Scientist: The target is a Staphylococcus protein with a ribosomal protein eL8/eL30/eS12/Gadd45 domain, and the binder is a nanobody.

Target sequence: MNQQQILNFLGLAMRAGKVKTGESVILAELKKHRLKLVLIASDASDNTKNNLINKCHSYQTPYRIISHRDDLGDALGKSARVNIGITDQGFAKKLMSMIDE

Starting nanobody: EVQLQASGGGFVQPGGSLRLSCAASGYNFSIYLMGWFRQAPGKEREFVSAIYPGPDSITYYADSVKGRFTISRDNSKNTVYLQMNSLRAEDTATYYCAPKLVHTGFRRPSRYDYWGQGTQVTVSS

Modelled complex:
Amino acid sequence: MNQQQILNFLGLAMRAGKVKTGESVILAELKKHRLKLVLIASDASDNTKNNLINKCHSYQTPYRIISHRDDLGDALGKSARVNIGITDQGFAKKLMSMIDE
Amino acid sequence: EVQLQASGGGFVQPGGSLRLSCAASGYNFSIYLMGWFRQAPGKEREFVSAIYPGPDSITYYADSVKGRFTISRDNSKNTVYLQMNSLRAEDTATYYCAPKLVHTGFRRPSRYDYWGQGTQVTVSS
């Protein structure tokens, strides 16, 4: 699956109300096991990537490192985003299927 | 500097087994997807298997090796493994391991930045 197709589906998840973003929001939702997938921008700083990955491991939440912050932001209709949480299992499974192809 | 040391290759008869290891250093192994690829003489490097770093450690296999090969990893040893059972002549190749941080395109050799020397597997009677 090419990157634009993945980003378009992420936009659909956003319009369906199944997306959270923002570091504090993502951490809170991780602790509550409400996130089914975390997307991390490939151009996030090493500190940002490592911290979020460690939290995903701690709370047994799958993650994927994809794209760049500007492209992720554009897909959501927002400014640049380095962390994105998917709250719905169906959207999360489809995104992972598309990323892993 | 990234270093990848693949080992465990050798000569084996059809139906035999080998276990490949790939010891990695110079980067944070525990956060990288690890892939196995192979290249026979005169052919392009092709995808064999991949394993995500976790927490779910999902695995993927080329159709030609499903059911015969098993990928695994040990983050405490910075090592990825490929258990190869029921080996066939067409499995003869140099096998390479490679790390990938960005997860999209992990089946494509052109999307990997670092390769080791590989290890030779020869399946012949």

Where do they meet?

Colleague: Along the target's strand at Y63 to I66, the neighboring loop, and helices carrying I53, H57, I99 and D100. Numbering the nanobody sequentially, its H103 in CDR3 pairs backbone to backbone with target I65, while its Y52 in CDR2 hydrogen-bonds to target R64 and D100. All structures and binding changes here are a computational model's predictions, not measurements.

Scientist: What do H103->V, T104->V and F106->W do in the nanobody's CDR3?

Colleague: They are predicted to diminish binding sharply. Originally H103 lies along the target strand, T104 against target I66 and I99, and F106 against target D100. The variant cannot be placed reliably, so its contacts offer no explanation.

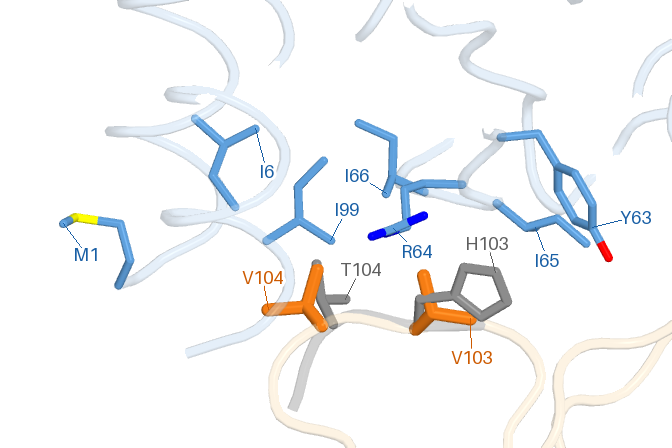
H103->V and T104->V near target I65, I66 and I99, with old side chains gray, new ones orange and target residues blue. Throughout, dashed lines are the polar contacts of just the one model drawn; the description keeps to bonds found in a majority of the models.

Scientist: And Y52->N with H103->Q and F106->Y?

Colleague: The predicted effect is strongly negative. N52 only grazes target R64 and D100, while Y106 adds a hydrogen bond to the D100 backbone. Q103 still bonds to target I65 but loses the backbone pairing and the packing against Y63 and I65. That may matter, though no change is isolated.

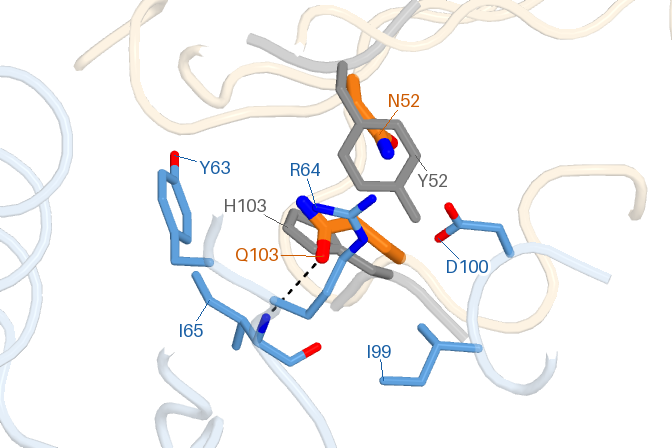
H103->Q and Y52->N beside target R64, I65 and D100.

Scientist: Y52->R alone?

Colleague: It is less likely to bind, by the model. The arginine forms a salt bridge with target D100 and bonds to the Y63 backbone, but brings positive charge close to target R64. Repulsion plausibly outweighs the gains.

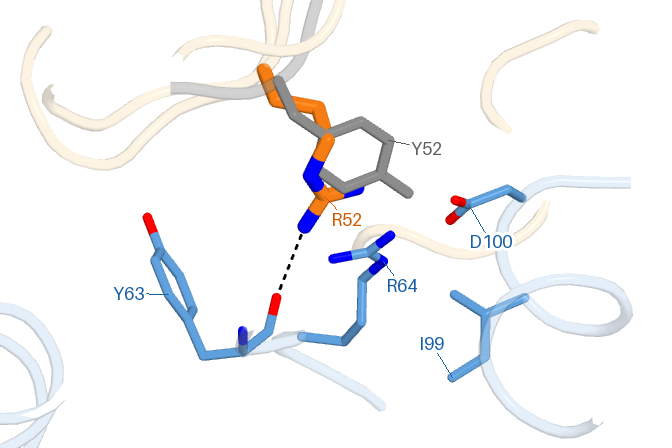
Y52->R among target Y63, R64 and D100.

Scientist: What about I58->K in CDR2?

Colleague: Predicted binding is improved, making this the running best. The isoleucine only brushes target R64, and the lysine only brushes R64 and D100, which explains little. Any benefit may be indirect: nanobody D56 now rests against target P62, and nanobody R107 against target E101.

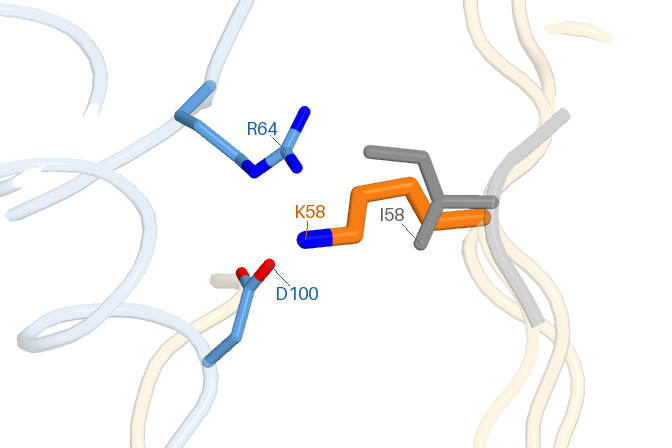
I58->K near target R64 and D100.

Scientist: Keeping K58, what does Y52->N do by itself?

Colleague: It is predicted to boost binding and joins the running best. The tyrosine's packing against target R64 and D100 and its bond to D100 give way to a faint touch on R64. Those losses don't explain a gain, though a small neutral residue may let the loop settle better. It also suggests the CDR3 changes drove the earlier setback involving N52.

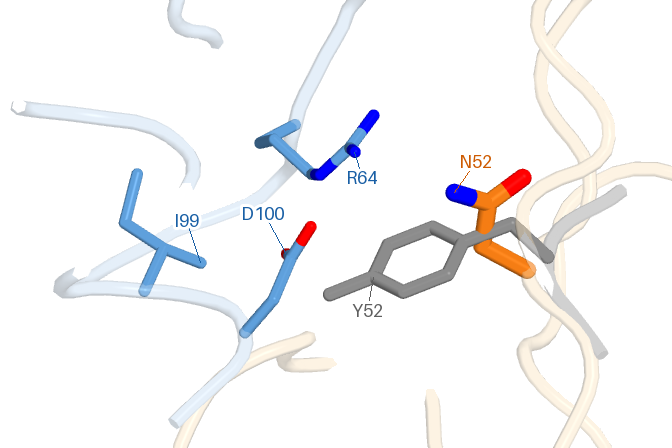
Y52->N beside target R64 and D100.

Scientist: T104->S in CDR3?

Colleague: Predicted binding is essentially unchanged, so T104 stays. Both residues sit against target I99, suggesting threonine's methyl group is dispensable. Nanobody I31 picks up target I65, and nanobody K58 moves away from target R64, without net benefit.

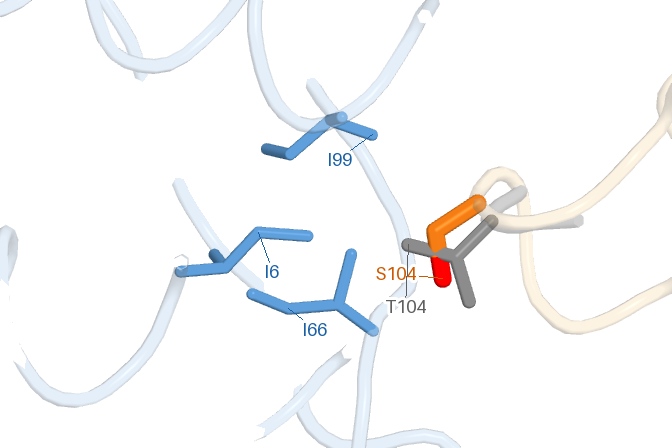
T104->S near target I66 and I99.

Scientist: Suppose T104->S comes with N28->T in CDR1 and G54->S in CDR2.

Colleague: Then the model rates binding far less likely. Nanobody position 28 loses its hydrogen bond to target N50, and S54, like the glycine, only skims target H57 and Y63. CDR3 loosens too: S104 hardly reaches target I99, H103 leaves Y63 and R107 stops packing against E101. Since T104->S alone is neutral, the other changes or the combination are the likelier cause.

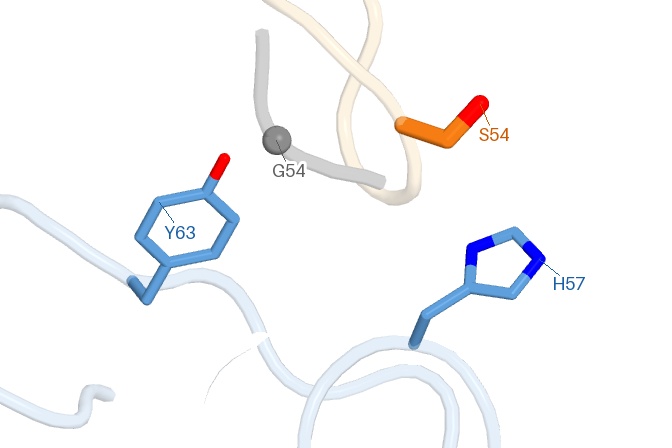
G54->S near target H57 and Y63.

Scientist: How about S30->R, G54->P and V102->D, one in each CDR?

Colleague: The predicted effect is negative. All three positions go from marginal contact to hydrogen bonding: R30 with target N54, P54 through its backbone with target Y63, and D102 with target Q3 and the S67 backbone. But nanobody P55 leaves target Q60, T61 and P62. The new bonds may not repay that lost fit.

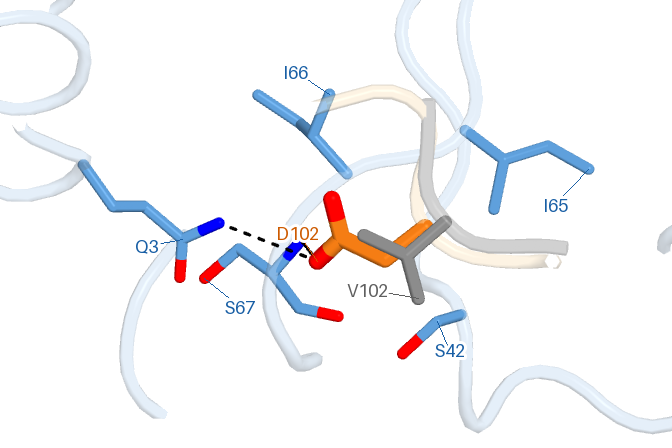
V102->D among target Q3, I66 and S67.

Scientist: And G54->S with S57->G and T104->S?

Colleague: This variant is more likely to bind, by the model, and all three changes enter the running best. Where glycine had little contact, S54 now nestles against target Y63 and hydrogen-bonds to its backbone and to target R64. Nanobody N52 also settles against R64, and S104 keeps target I99. Position 57 makes no lasting contact either way, but glycine's flexibility might help position S54, which lacked these bonds in the earlier combination. The credit belongs to the set.

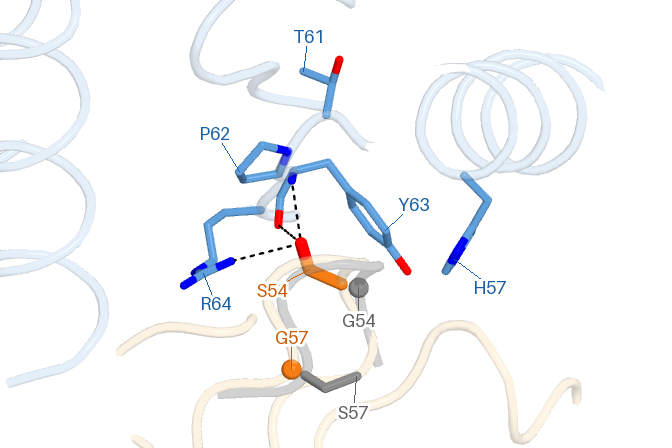
G54->S and S57->G near target H57, Y63 and R64.

Scientist: From there, what do N52->K, S104->T and R107->S do?

Colleague: Predicted binding is greatly reduced. In the running best, N52 bonds to target R64, S104 touches target I99, and R107 bonds to the backbone of target D100 and E101. The variant has no dependable placement. Putting lysine near R64 and removing R107 are both plausible causes.

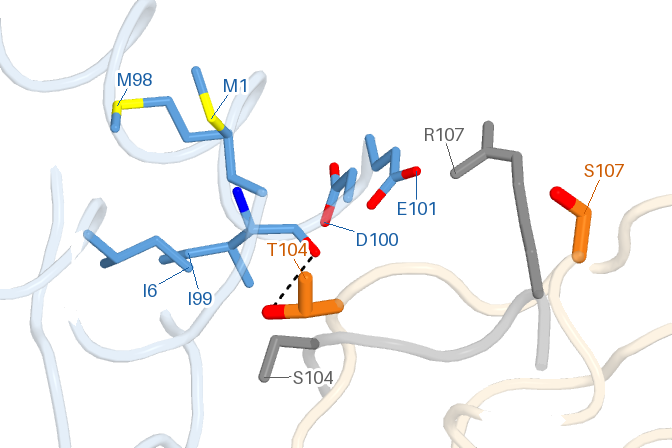
S104->T and R107->S near target I99, D100 and E101.

Scientist: What about I31->W in CDR1, with S54->Y and H103->Y?

Colleague: The predicted effect is heavily negative. W31 keeps target K49 and I53, trading I65 for N50. Y54 exchanges serine's bonds to target Y63 and R64 for a backbone bond to H57. Y103 retains only packing against target R64, losing the pairing with I65. The tyrosines may be too bulky to sit close to the strand.

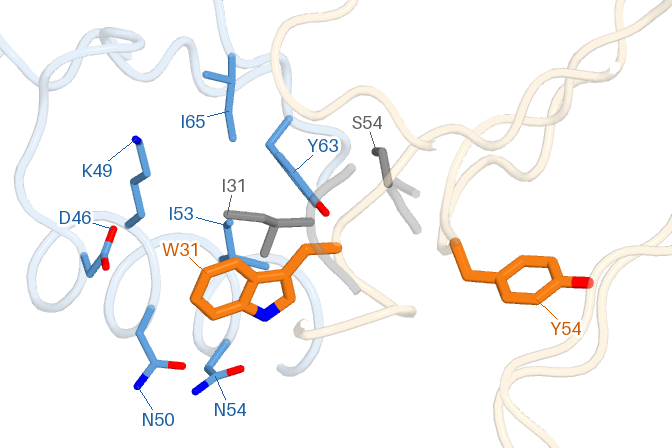
I31->W and S54->Y near target K49, I53 and Y63.

Scientist: K58->F?

Colleague: Predicted binding stays about level, and K58 remains. Either side chain makes only glancing contact with target R64 and D100, so the lysine's charge seems unnecessary.

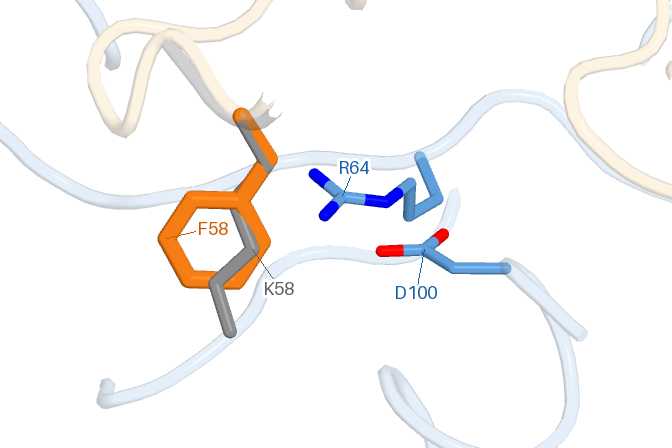
K58->F near target R64 and D100.

Scientist: S54->R alone?

Colleague: That is predicted to diminish binding severely. Arginine reaches target D100 for a salt bridge, but sacrifices serine's hydrogen bonds and sits close to the positive target R64. Nanobody N52 also loses its packing there. As at position 52, arginine appears to cost more than its salt bridge returns.

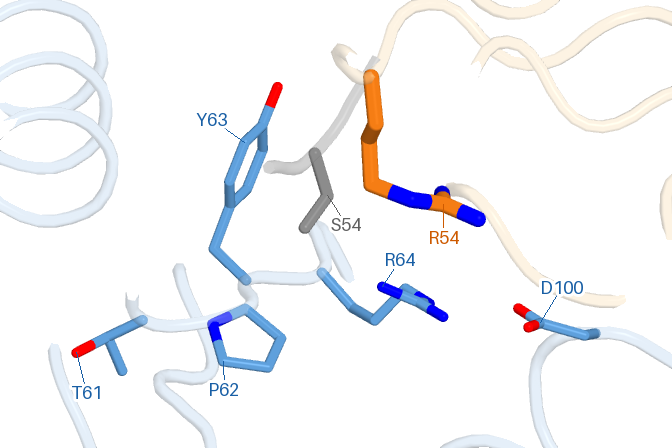
S54->R among target Y63, R64 and D100.

Scientist: What if CDR2 takes N52->L, P53->G and S54->P?

Colleague: The variant is less likely to bind, by the model. L52 hardly meets target R64, G53 loses proline's faint contacts, and P54 leans on target H57 instead of bonding to Y63 and R64. Nanobody I31 also leaves target K49 and I65. Losing the polar side chains and reshaping the loop could both contribute.

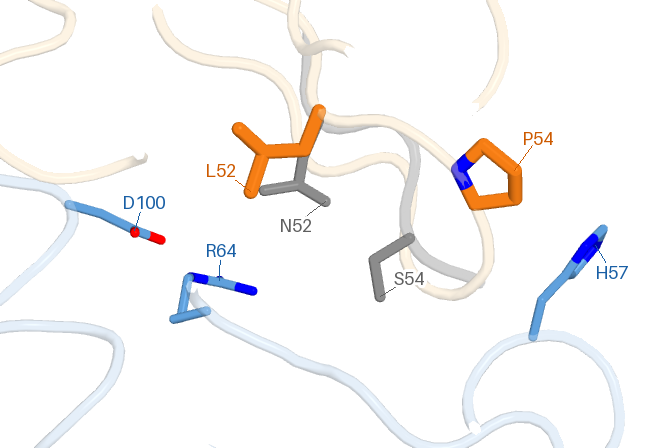
S54->P and N52->L near target H57 and R64, with the old binder overlaid on the new pose.

Scientist: And I31->W without other changes?

Colleague: The predicted effect is about neutral, so I31 stays. Tryptophan keeps target K49 and I53 and adds D46 and N50, but gives up I65, and nanobody N28 loses its bond to N50. This looks like an even trade, which points to the tyrosines in the earlier variant with W31.

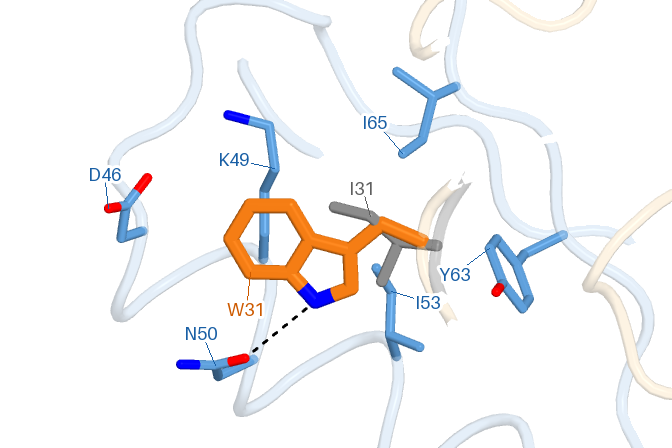
I31->W among target D46, K49, N50 and I53.

Scientist: N52->L and S54->G, with L101->I in CDR3?

Colleague: Predicted binding is reduced. I101 touches target I65 just as leucine does. L52 rests against target R64 but cannot hydrogen-bond through its side chain, and G54 gives up serine's bonds. Nanobody I31 again leaves target K49 and I65. The missing polar contacts are a reasonable suspect, though not an isolated one.

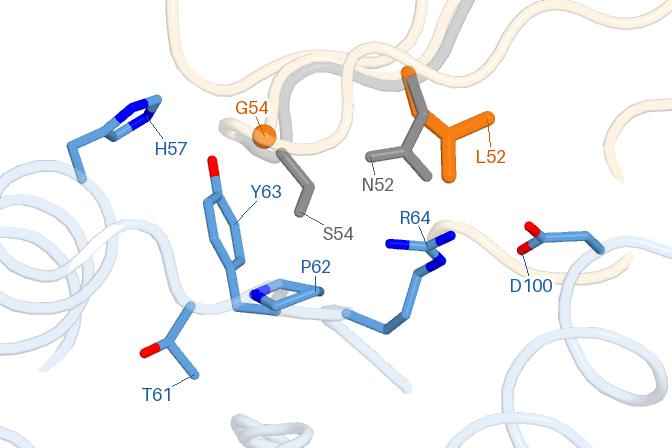
S54->G and N52->L near target Y63 and R64.

Scientist: F106->H?

Colleague: It is predicted to diminish binding greatly. Histidine stays against target D100 and adds a bond to its backbone, and nanobody K58 gains a salt bridge to D100. Yet nanobody R107 loses its bonds to the backbone of target D100 and E101. Phenylalanine may help position R107 at the target's C-terminal end.

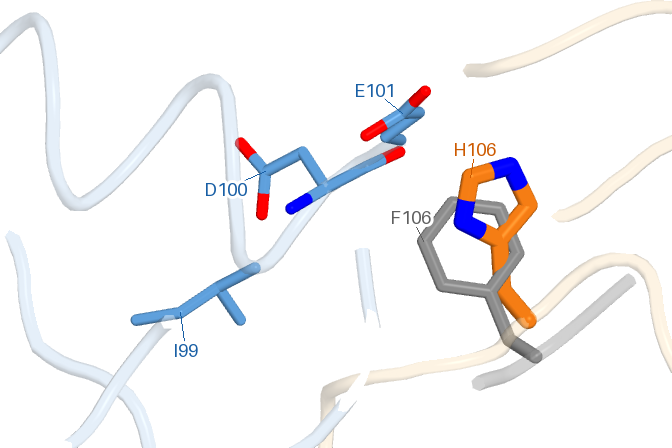
F106->H beside target I99, D100 and E101.

Scientist: Which design is best overall?

Colleague: The one carrying Y52->N, G54->S, S57->G, I58->K and T104->S. It is far more likely to bind than the start, by the model, and its interface is confidently predicted.

Final nanobody: EVQLQASGGGFVQPGGSLRLSCAASGYNFSIYLMGWFRQAPGKEREFVSAINPSPDGKTYYADSVKGRFTISRDNSKNTVYLQMNSLRAEDTATYYCAPKLVHSGFRRPSRYDYWGQGTQVTVSS

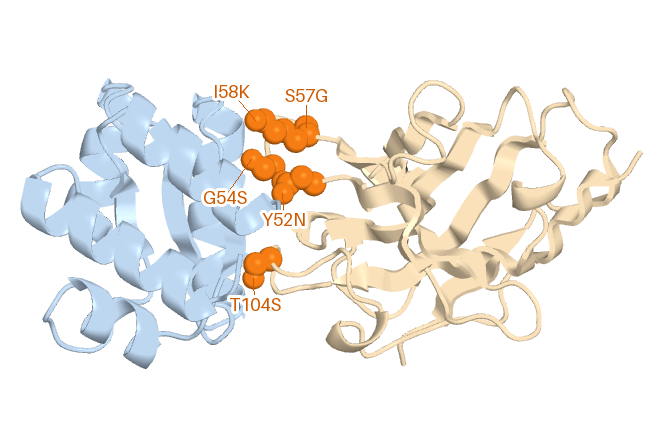
The whole final complex, with the target pale blue, the binder pale orange and side chains that differ from the start as orange spheres.

Scientist: So what does this target want from a binder?

Colleague: The predictions favor a close fit along its Y63 to I65 strand. Nanobody H103 pairs with that backbone, and every variant replacing it fares much worse, although always with other changes. Around target R64, they favor small, neutral hydrogen-bonding residues, nanobody N52 and S54 in a loop containing G57, plus the acidic D56 for a salt bridge.

On one flank, nonpolar nanobody residues supply packing: I31 against target I53 and I65, L101 against I65, and P55 against H57 and Y63. On the other, the predictions favor phenylalanine at nanobody 106 against target D100, with framework Y60 bonding to D100 and R107 holding the terminal backbone. There is some latitude: tryptophan at nanobody 31, phenylalanine at 58, and threonine or serine at 104.

They disfavor arginine at nanobody 52 or 54, where reaching target D100 means approaching R64, and histidine at 106. More broadly, they argue against adding a hydrogen bond or salt bridge at the expense of the existing fit.